# Reviewing a minibinder interface with the UPF0125 protein Lspi_1767

A tyrosine just past the end of a strand marked the binding site on the target, the UPF0125 protein Lspi_1767 from Legionellales. Beyond it, a loop led into a highly charged helix.

Target sequence: MINVELIYIASDQVVTHLRMTVAEGTTVGEAIARSGLVASHPETSDLPVGVFSRTVSGDTILKNGDRMEIYRPLTIDPKQKRRDRARSGFTEPR

The starting design, a helical minibinder of 94 residues: SELEDAFDEVVDLASDQHATPEDVINSEKRLISVIEKVIKEHPDLKVDKKKAESLKKKVQKLNSETPMPEIKLFAENLLKFTDKVFDALDALEE

Co-folded model of the target and the binder:
């Protein structure tokens, strides 16, 4: 048995941080599936996963002490697109 | 503008699955540095200067061992604050 962690921070900034014990030879995908995270956060089923800030495939074999991470896209405010348009042609530099 | 360029760099790096924690953190530090310059150049700018200082202190605590989800959450918060800086700069021109 090995000890691993799983961290996901949802768009509402709620942190899920799980500590799990799994069998040796368990993959990243298998451990996430057993964690129950998809039931509480269905959006995570298709998101990229990583270990120690490096994106990996779900087929990656876990090692004792690994920290799995799930990466959601940035929530980009529509203002960025509007800000880019509002700056065209009318800003006077000094 | 320098502020626009630094903002866009944070968006690009925090959205890049291949960016390292250090790459993202360095872009966040650069954006904060540019925000500080803007605040100094515009003493009457209507922004939350205590929030800007809080963000500066938080970015100094991030490092390559910080989980990438936390680094990206910081990026979102920094980008939202920067949007308020853009809004405040627009309001000064009226």
């Amino acid at each position: 048995m090995i000890n691993v962690e799983l961290i996901y921070i949802a768009s509402d900034q709620v942190v899920t941080h799980l500590r799990m014990t799994v069998a040796e030879g368990t993959t990243v995908g298998e451990a996430i599936a057993r964690s129950g995270l998809v039931a509480s956060h269905p959006e995570t089923s298709d998101l990229p996963v990583g270990v120690f800030s490096r994106t990996v495939s779900g087929d990656t074999i876990l090692k004792n002490g690994d920290r799995m991470e799930i990466y959601r896209p940035l929530t980009i405010d529509p203002k960025q697109k509007r800000r880019d348009r509002a700056r065209s042609g009318f800003t006077e530099p000094r | 503008s320098e502020l626009e360029d630094a903002f866009d760099e944070v968006v690009d790096l925090a959205s890049d699955q291949h960016a390292t924690p250090e790459d993202v953190i360095n872009s966040e530090k650069r954006l904060i540095s540019v925000i500080e310059k803007v605040i100094k150049e515009h003493p009457d700018l209507k922004v939350d200067k205590k929030k800007a200082e809080s963000l500066k202190k938080k970015v100094q605590k991030l490092n390559s061992e910080t989980p990438m989800p936390e680094i990206k959450l910081f990026a979102e918060n920094l980008l939202k604050f920067t949007d308020k800086v853009f809004d405040a700069l627009d309001a000064l021109e009226e």

Nothing was measured in an assay; all structures and effects on binding were computed. Each variant was made from, and compared with, the reference, meaning the best design up to that point. Swaps always refer to binder residues.

## Helix 4 and the target's loops

Met68Val changed a helix 4 residue that lay against target Ser53 and Tyr71 and made a backbone hydrogen bond to that serine. The variant was a poorer predicted binder. Valine touched both residues but lost the bond. Binder Gln17 also lost its backbone bond to target Thr55, while binder Glu65 gained one to target Arg67. A short, branched side chain may have seated this region differently.

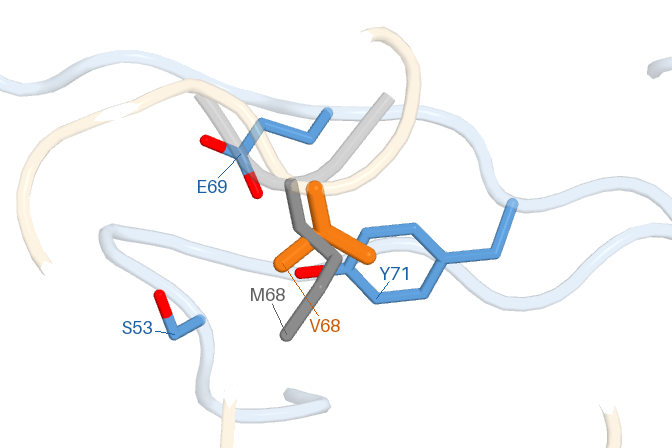
Met68Val with target Ser53, Glu69 and Tyr71; the old side chain is gray, the new one orange and the target's residues blue. In every panel, a dashed line is a polar contact in that particular model; the text goes by what most predictions agree on, which may be fewer bonds.

Glu76Arg reversed the charge of a helix 4 residue that formed a salt bridge with target Arg72, touched target Leu74 and hydrogen-bonded to the backbone of target Thr75. It came out far behind in the prediction. No reliable pose emerged, plausibly because arginine would repel Arg72 and could not accept the hydrogen bond.

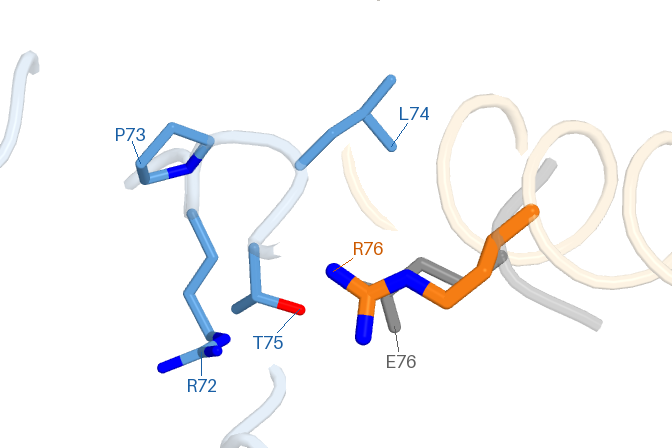
Glu76Arg with target Arg72, Pro73, Leu74 and Thr75.

## Helices 1 and 4 along the target

Val11Tyr enlarged a helix 1 residue that only grazed target Leu74 and Ile76. The variant was predicted to bind better and became the reference. Tyrosine rested on target Leu74, Ile76 and Pro78, and binder Phe7 also gained contact with Ile76. The ring probably covered a nonpolar patch that valine could hardly reach.

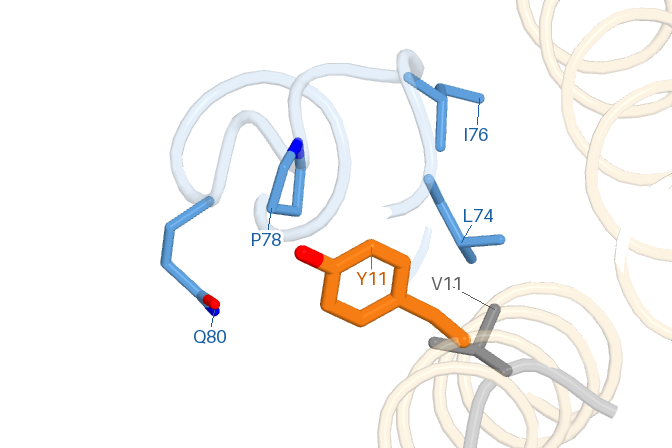
Val11Tyr with target Leu74, Ile76, Pro78 and Gln80.

Glu4Arg/Leu79His altered both helices. Binder Glu4 had touched target Arg83, formed a salt bridge with target Arg87 and bonded to the target backbone at Asp84 and Arg87; binder Leu79 had leaned on target Ile76. The pair scored far below the reference. The pose moved, Arg4 merely brushed target Arg82, and His79 held no lasting contact. Charge repulsion and lost nonpolar packing were both plausible causes, and could not be separated.

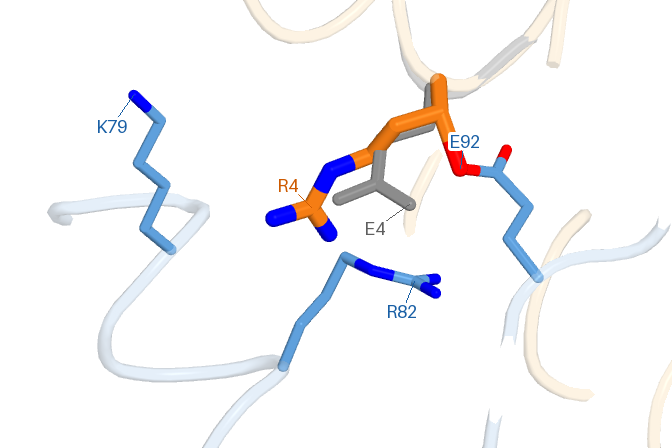
Glu4Arg with target Lys79, Arg82 and Glu92, the old binder superimposed on the new pose.

Glu76Leu put a nonpolar side chain where glutamate engaged target Arg72, Leu74 and Thr75. The swap was expected to hurt greatly, and the binder could not be placed with confidence. Together with the arginine result, this suggested that the carboxylate's salt bridge and hydrogen bonds anchored the complex.

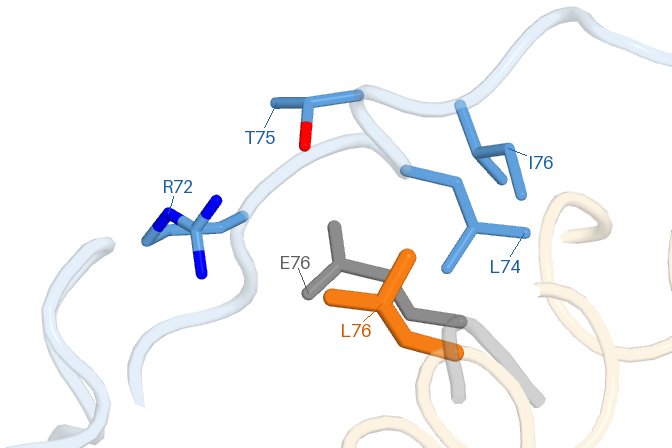
Glu76Leu with target Arg72, Leu74, Thr75 and Ile76.

Pro69Ile replaced a proline near the start of helix 4 that nestled against target Ile9, Glu69 and Tyr71. It gave a much poorer predicted binder. Isoleucine kept those partners and added target Ile7 and Tyr8, while binder Pro67 lost Ile7 and other contacts shifted. The contacts alone did not explain so large a drop; proline's rigid backbone may have mattered.

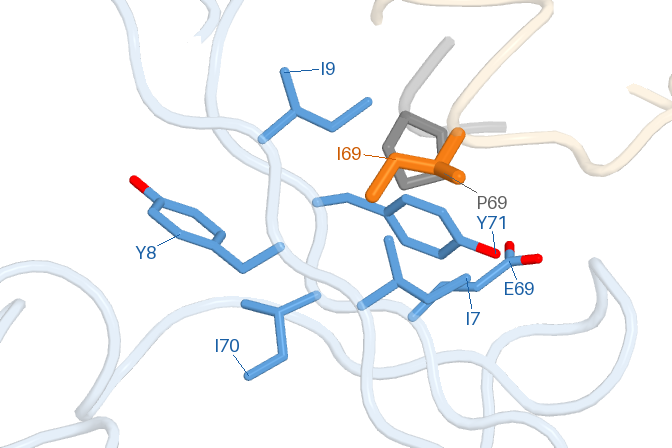
Pro69Ile with target Ile7, Tyr8, Ile9, Glu69 and Tyr71.

## The target's charged helix

Glu4Asp/Asp83Leu shortened the acid paired with target Arg87 and replaced a helix 4 acid that scarcely reached target Ile76 and Arg82. This variant came out ahead in the prediction, and both swaps were carried forward. Asp4 formed salt bridges with target Lys81 and Arg82, and Leu83 lay against target Gln80 and Lys81. Binder Phe7 and Asp8 also engaged that lysine. Pairing its charge while covering its hydrocarbon stem probably helped, though neither swap was tested alone.

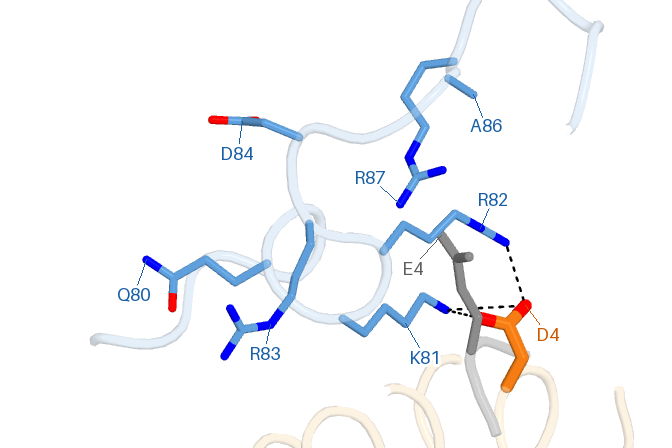
Glu4Asp with target Lys81, Arg82, Arg83, Asp84 and Arg87.

## Around target Tyr71 and Pro78

Gln17Leu changed a loop residue that touched target Pro48 and made a backbone hydrogen bond to target Thr55. The result was a better predicted binder, which became the reference. Leucine preserved both contacts and also reached target Tyr71, presumably suiting the two rings better than a polar amide did.

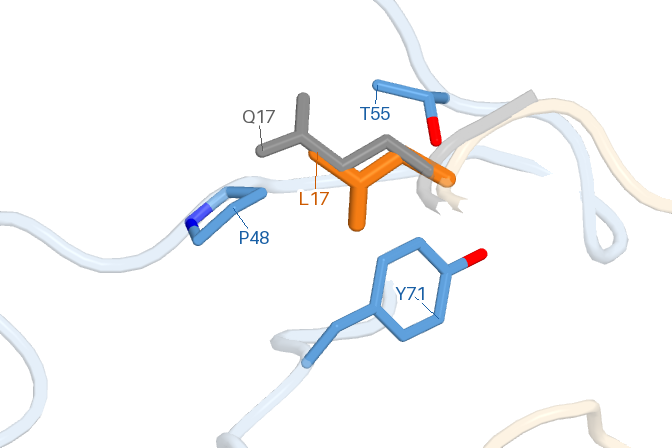
Gln17Leu with target Pro48, Thr55 and Tyr71.

Phe7Gln removed a helix 1 ring that sat on target Pro78 and Lys81. The prediction was essentially unchanged, so phenylalanine stayed. Glutamine still touched Pro78. Salt bridges to Lys81 disappeared, but binder Asp12 formed one with target Lys79, perhaps compensating.

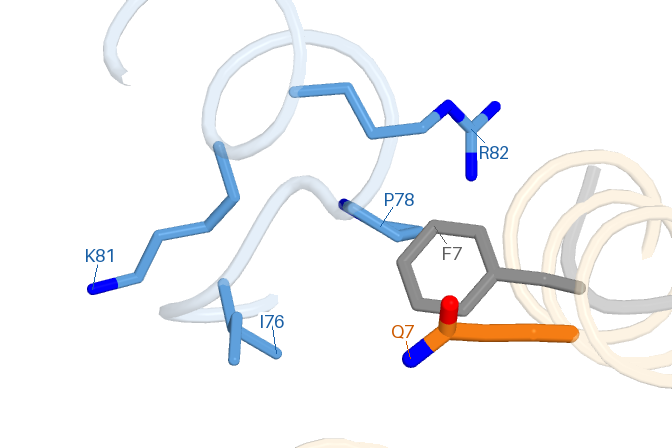
Phe7Gln with target Ile76, Pro78, Lys81 and Arg82.

Pro69Tyr/Glu76Tyr replaced both the proline against target Ile9, Glu69 and Tyr71 and the glutamate paired with target Arg72. The variant was predicted to bind far worse and had no dependable pose. Both positions had been sensitive individually, so either swap could have been responsible.

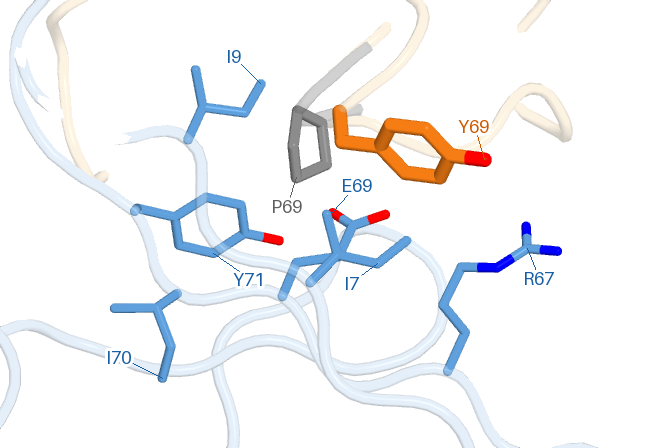
Pro69Tyr with target Ile7, Ile9, Arg67, Glu69 and Tyr71.

## The binder's loops and neighboring helices

Glu65Asp shortened a loop residue in marginal contact with target Arg67. It scored level with the reference and was not kept. Aspartate remained just as marginal, suggesting there was little interaction to lose.

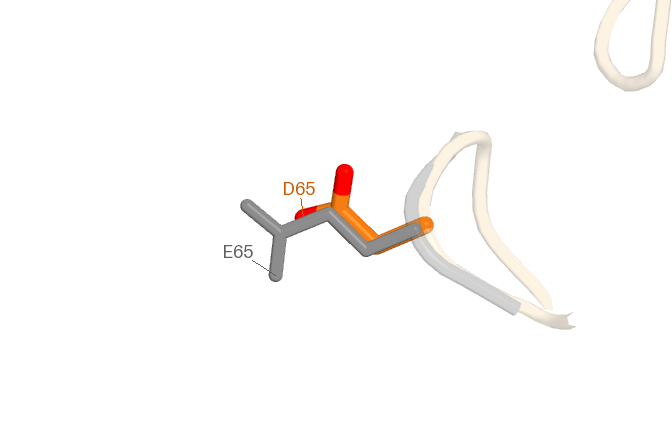
Glu65Asp, with no target residue near enough to draw.

Ala19Arg/Asp87His changed a loop alanine with no stable partner and a helix 4 acid close to the like charge of target Asp84. Predicted binding stayed about the same, and neither swap was retained. Arg19 grazed target Ser53, and His87 grazed target Gln80. Removing the apparent repulsion brought no evident benefit in this pairing.

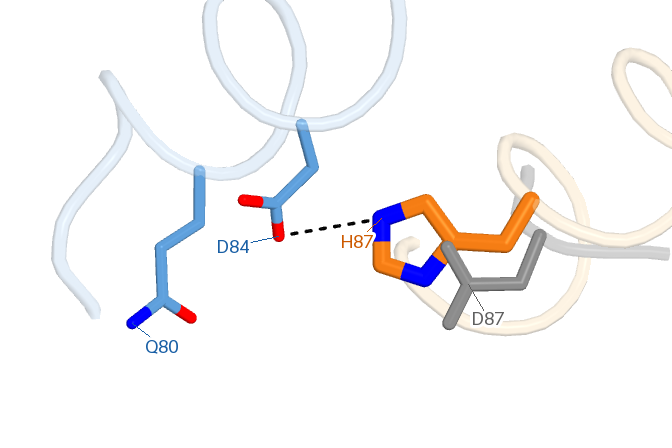
Asp87His with target Gln80 and Asp84.

Ser15Thr added a methyl group to a helix 1 residue that just reached target Leu74. The variant came out even in the prediction and was set aside. Threonine settled against Leu74 while binder Ala14 lost it, so one contact apparently replaced another.

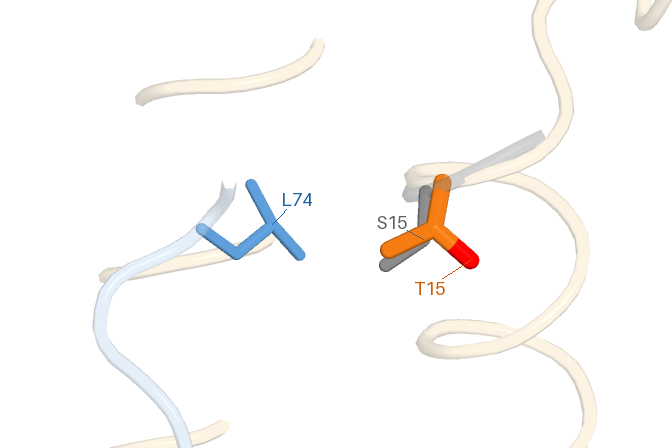
Ser15Thr with target Leu74.

His18Glu placed an acid at a loop position with no persistent target contact. It was expected to make little difference, and the reference stood. Glutamate found no partner either, which likely explained the result.

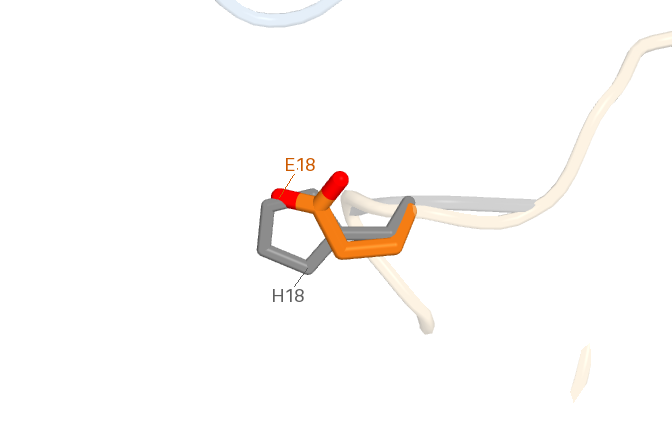
His18Glu, with no target residue within drawing range.

## Beside target Leu74, Gln13 and Arg67

Tyr11Val/Val24Ile removed the ring covering target Leu74, Ile76 and Pro78 and enlarged a helix 2 residue lacking any regular target contact. The pair scored below the reference. Val11 only skimmed Leu74, and Ile24 remained unengaged. Given the earlier single swap at position 11, losing tyrosine was the likelier cause.

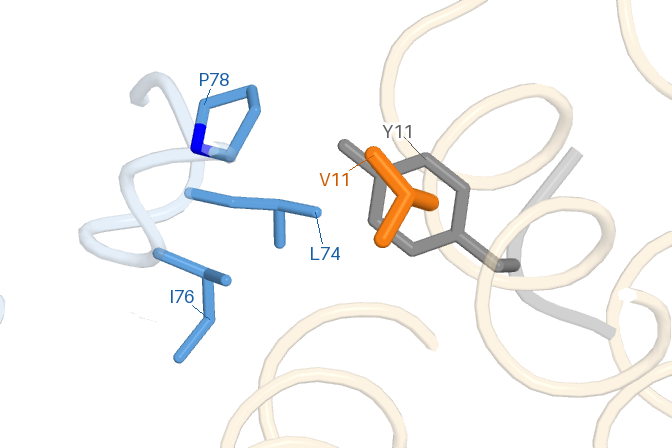
Tyr11Val with target Leu74, Ile76 and Pro78.

Leu73Ala trimmed a helix 4 residue resting on target Gln13. It gave a comparable predicted binder and was not adopted. Alanine touched target Ile9 instead, and binder Asn77 lost its hydrogen bond to Gln13, suggesting that those Gln13 contacts were dispensable.

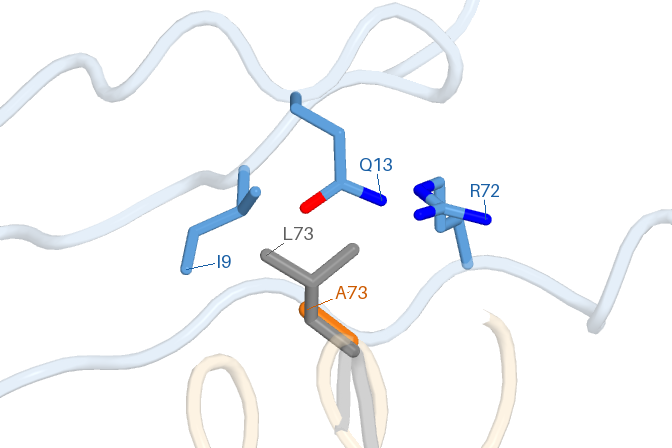
Leu73Ala with target Ile9, Gln13 and Arg72.

Glu65Gln neutralized the loop acid at the fringe of target Arg67. The prediction hardly moved, and glutamate stayed. Glutamine made the same faint contact, so charge here seemed unimportant.

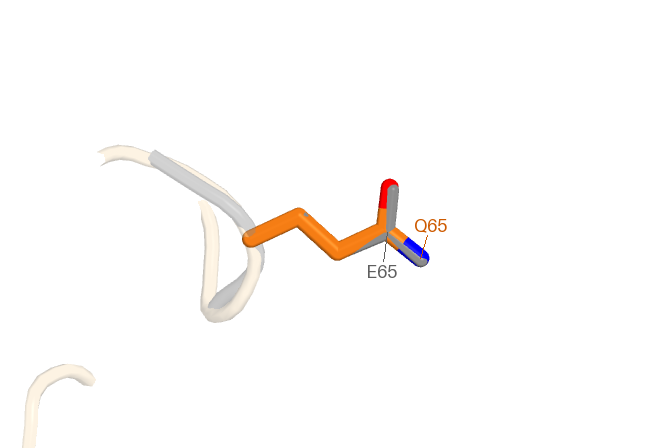
Glu65Gln, with no target residue close enough to show.

Leu73Asn put a polar side chain where leucine met target Gln13. The variant was predicted to bind about as well as the reference, which remained in place. Asparagine touched target Ile9 and hydrogen-bonded to target Gln13 and Arg72, while binder Asn77 lost its bond to Gln13. The new bonds may only have repaid that loss and the cost of shedding water.

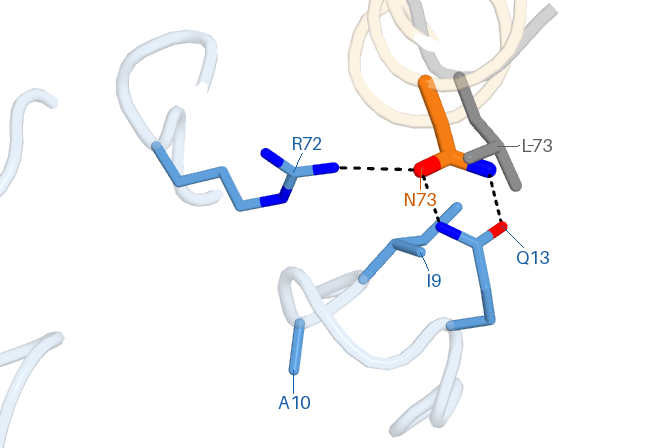
Leu73Asn with target Ile9, Ala10, Gln13 and Arg72.

## The whole interface

The best design carried Glu4Asp/Val11Tyr/Gln17Leu/Asp83Leu. It was a far better predicted binder than the start, with a confidently modelled interface.

Its sequence: SELDDAFDEVYDLASDLHATPEDVINSEKRLISVIEKVIKEHPDLKVDKKKAESLKKKVQKLNSETPMPEIKLFAENLLKFTLKVFDALDALEE

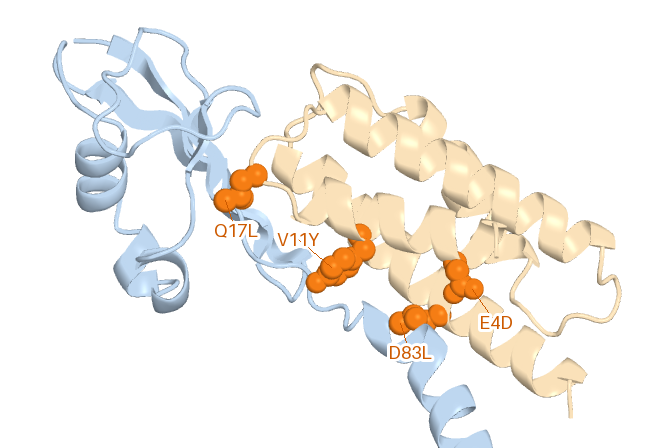
The whole complex, with the target pale blue, the binder pale orange and side chains that differ from the start as orange spheres.

The predictions favored a binder anchored by Glu76, its carboxylate meeting target Arg72 and Thr75, and by Met68 and Pro69 against target Tyr71. They preferred tyrosine at position 11, spanning target Leu74, Ile76 and Pro78, and nonpolar leucine at 17, against target Pro48 and Tyr71. At the target's charged helix, they favored a short acid at binder position 4 together with leucine at 83.

Binder positions 7, 15, 18, 19, 65, 73 and 87 tolerated the swaps tried, without predicted gain. The predictions argued against removing the acid at 76, replacing Pro69, putting valine at 68 or 11, and combining arginine at 4 with histidine at 79.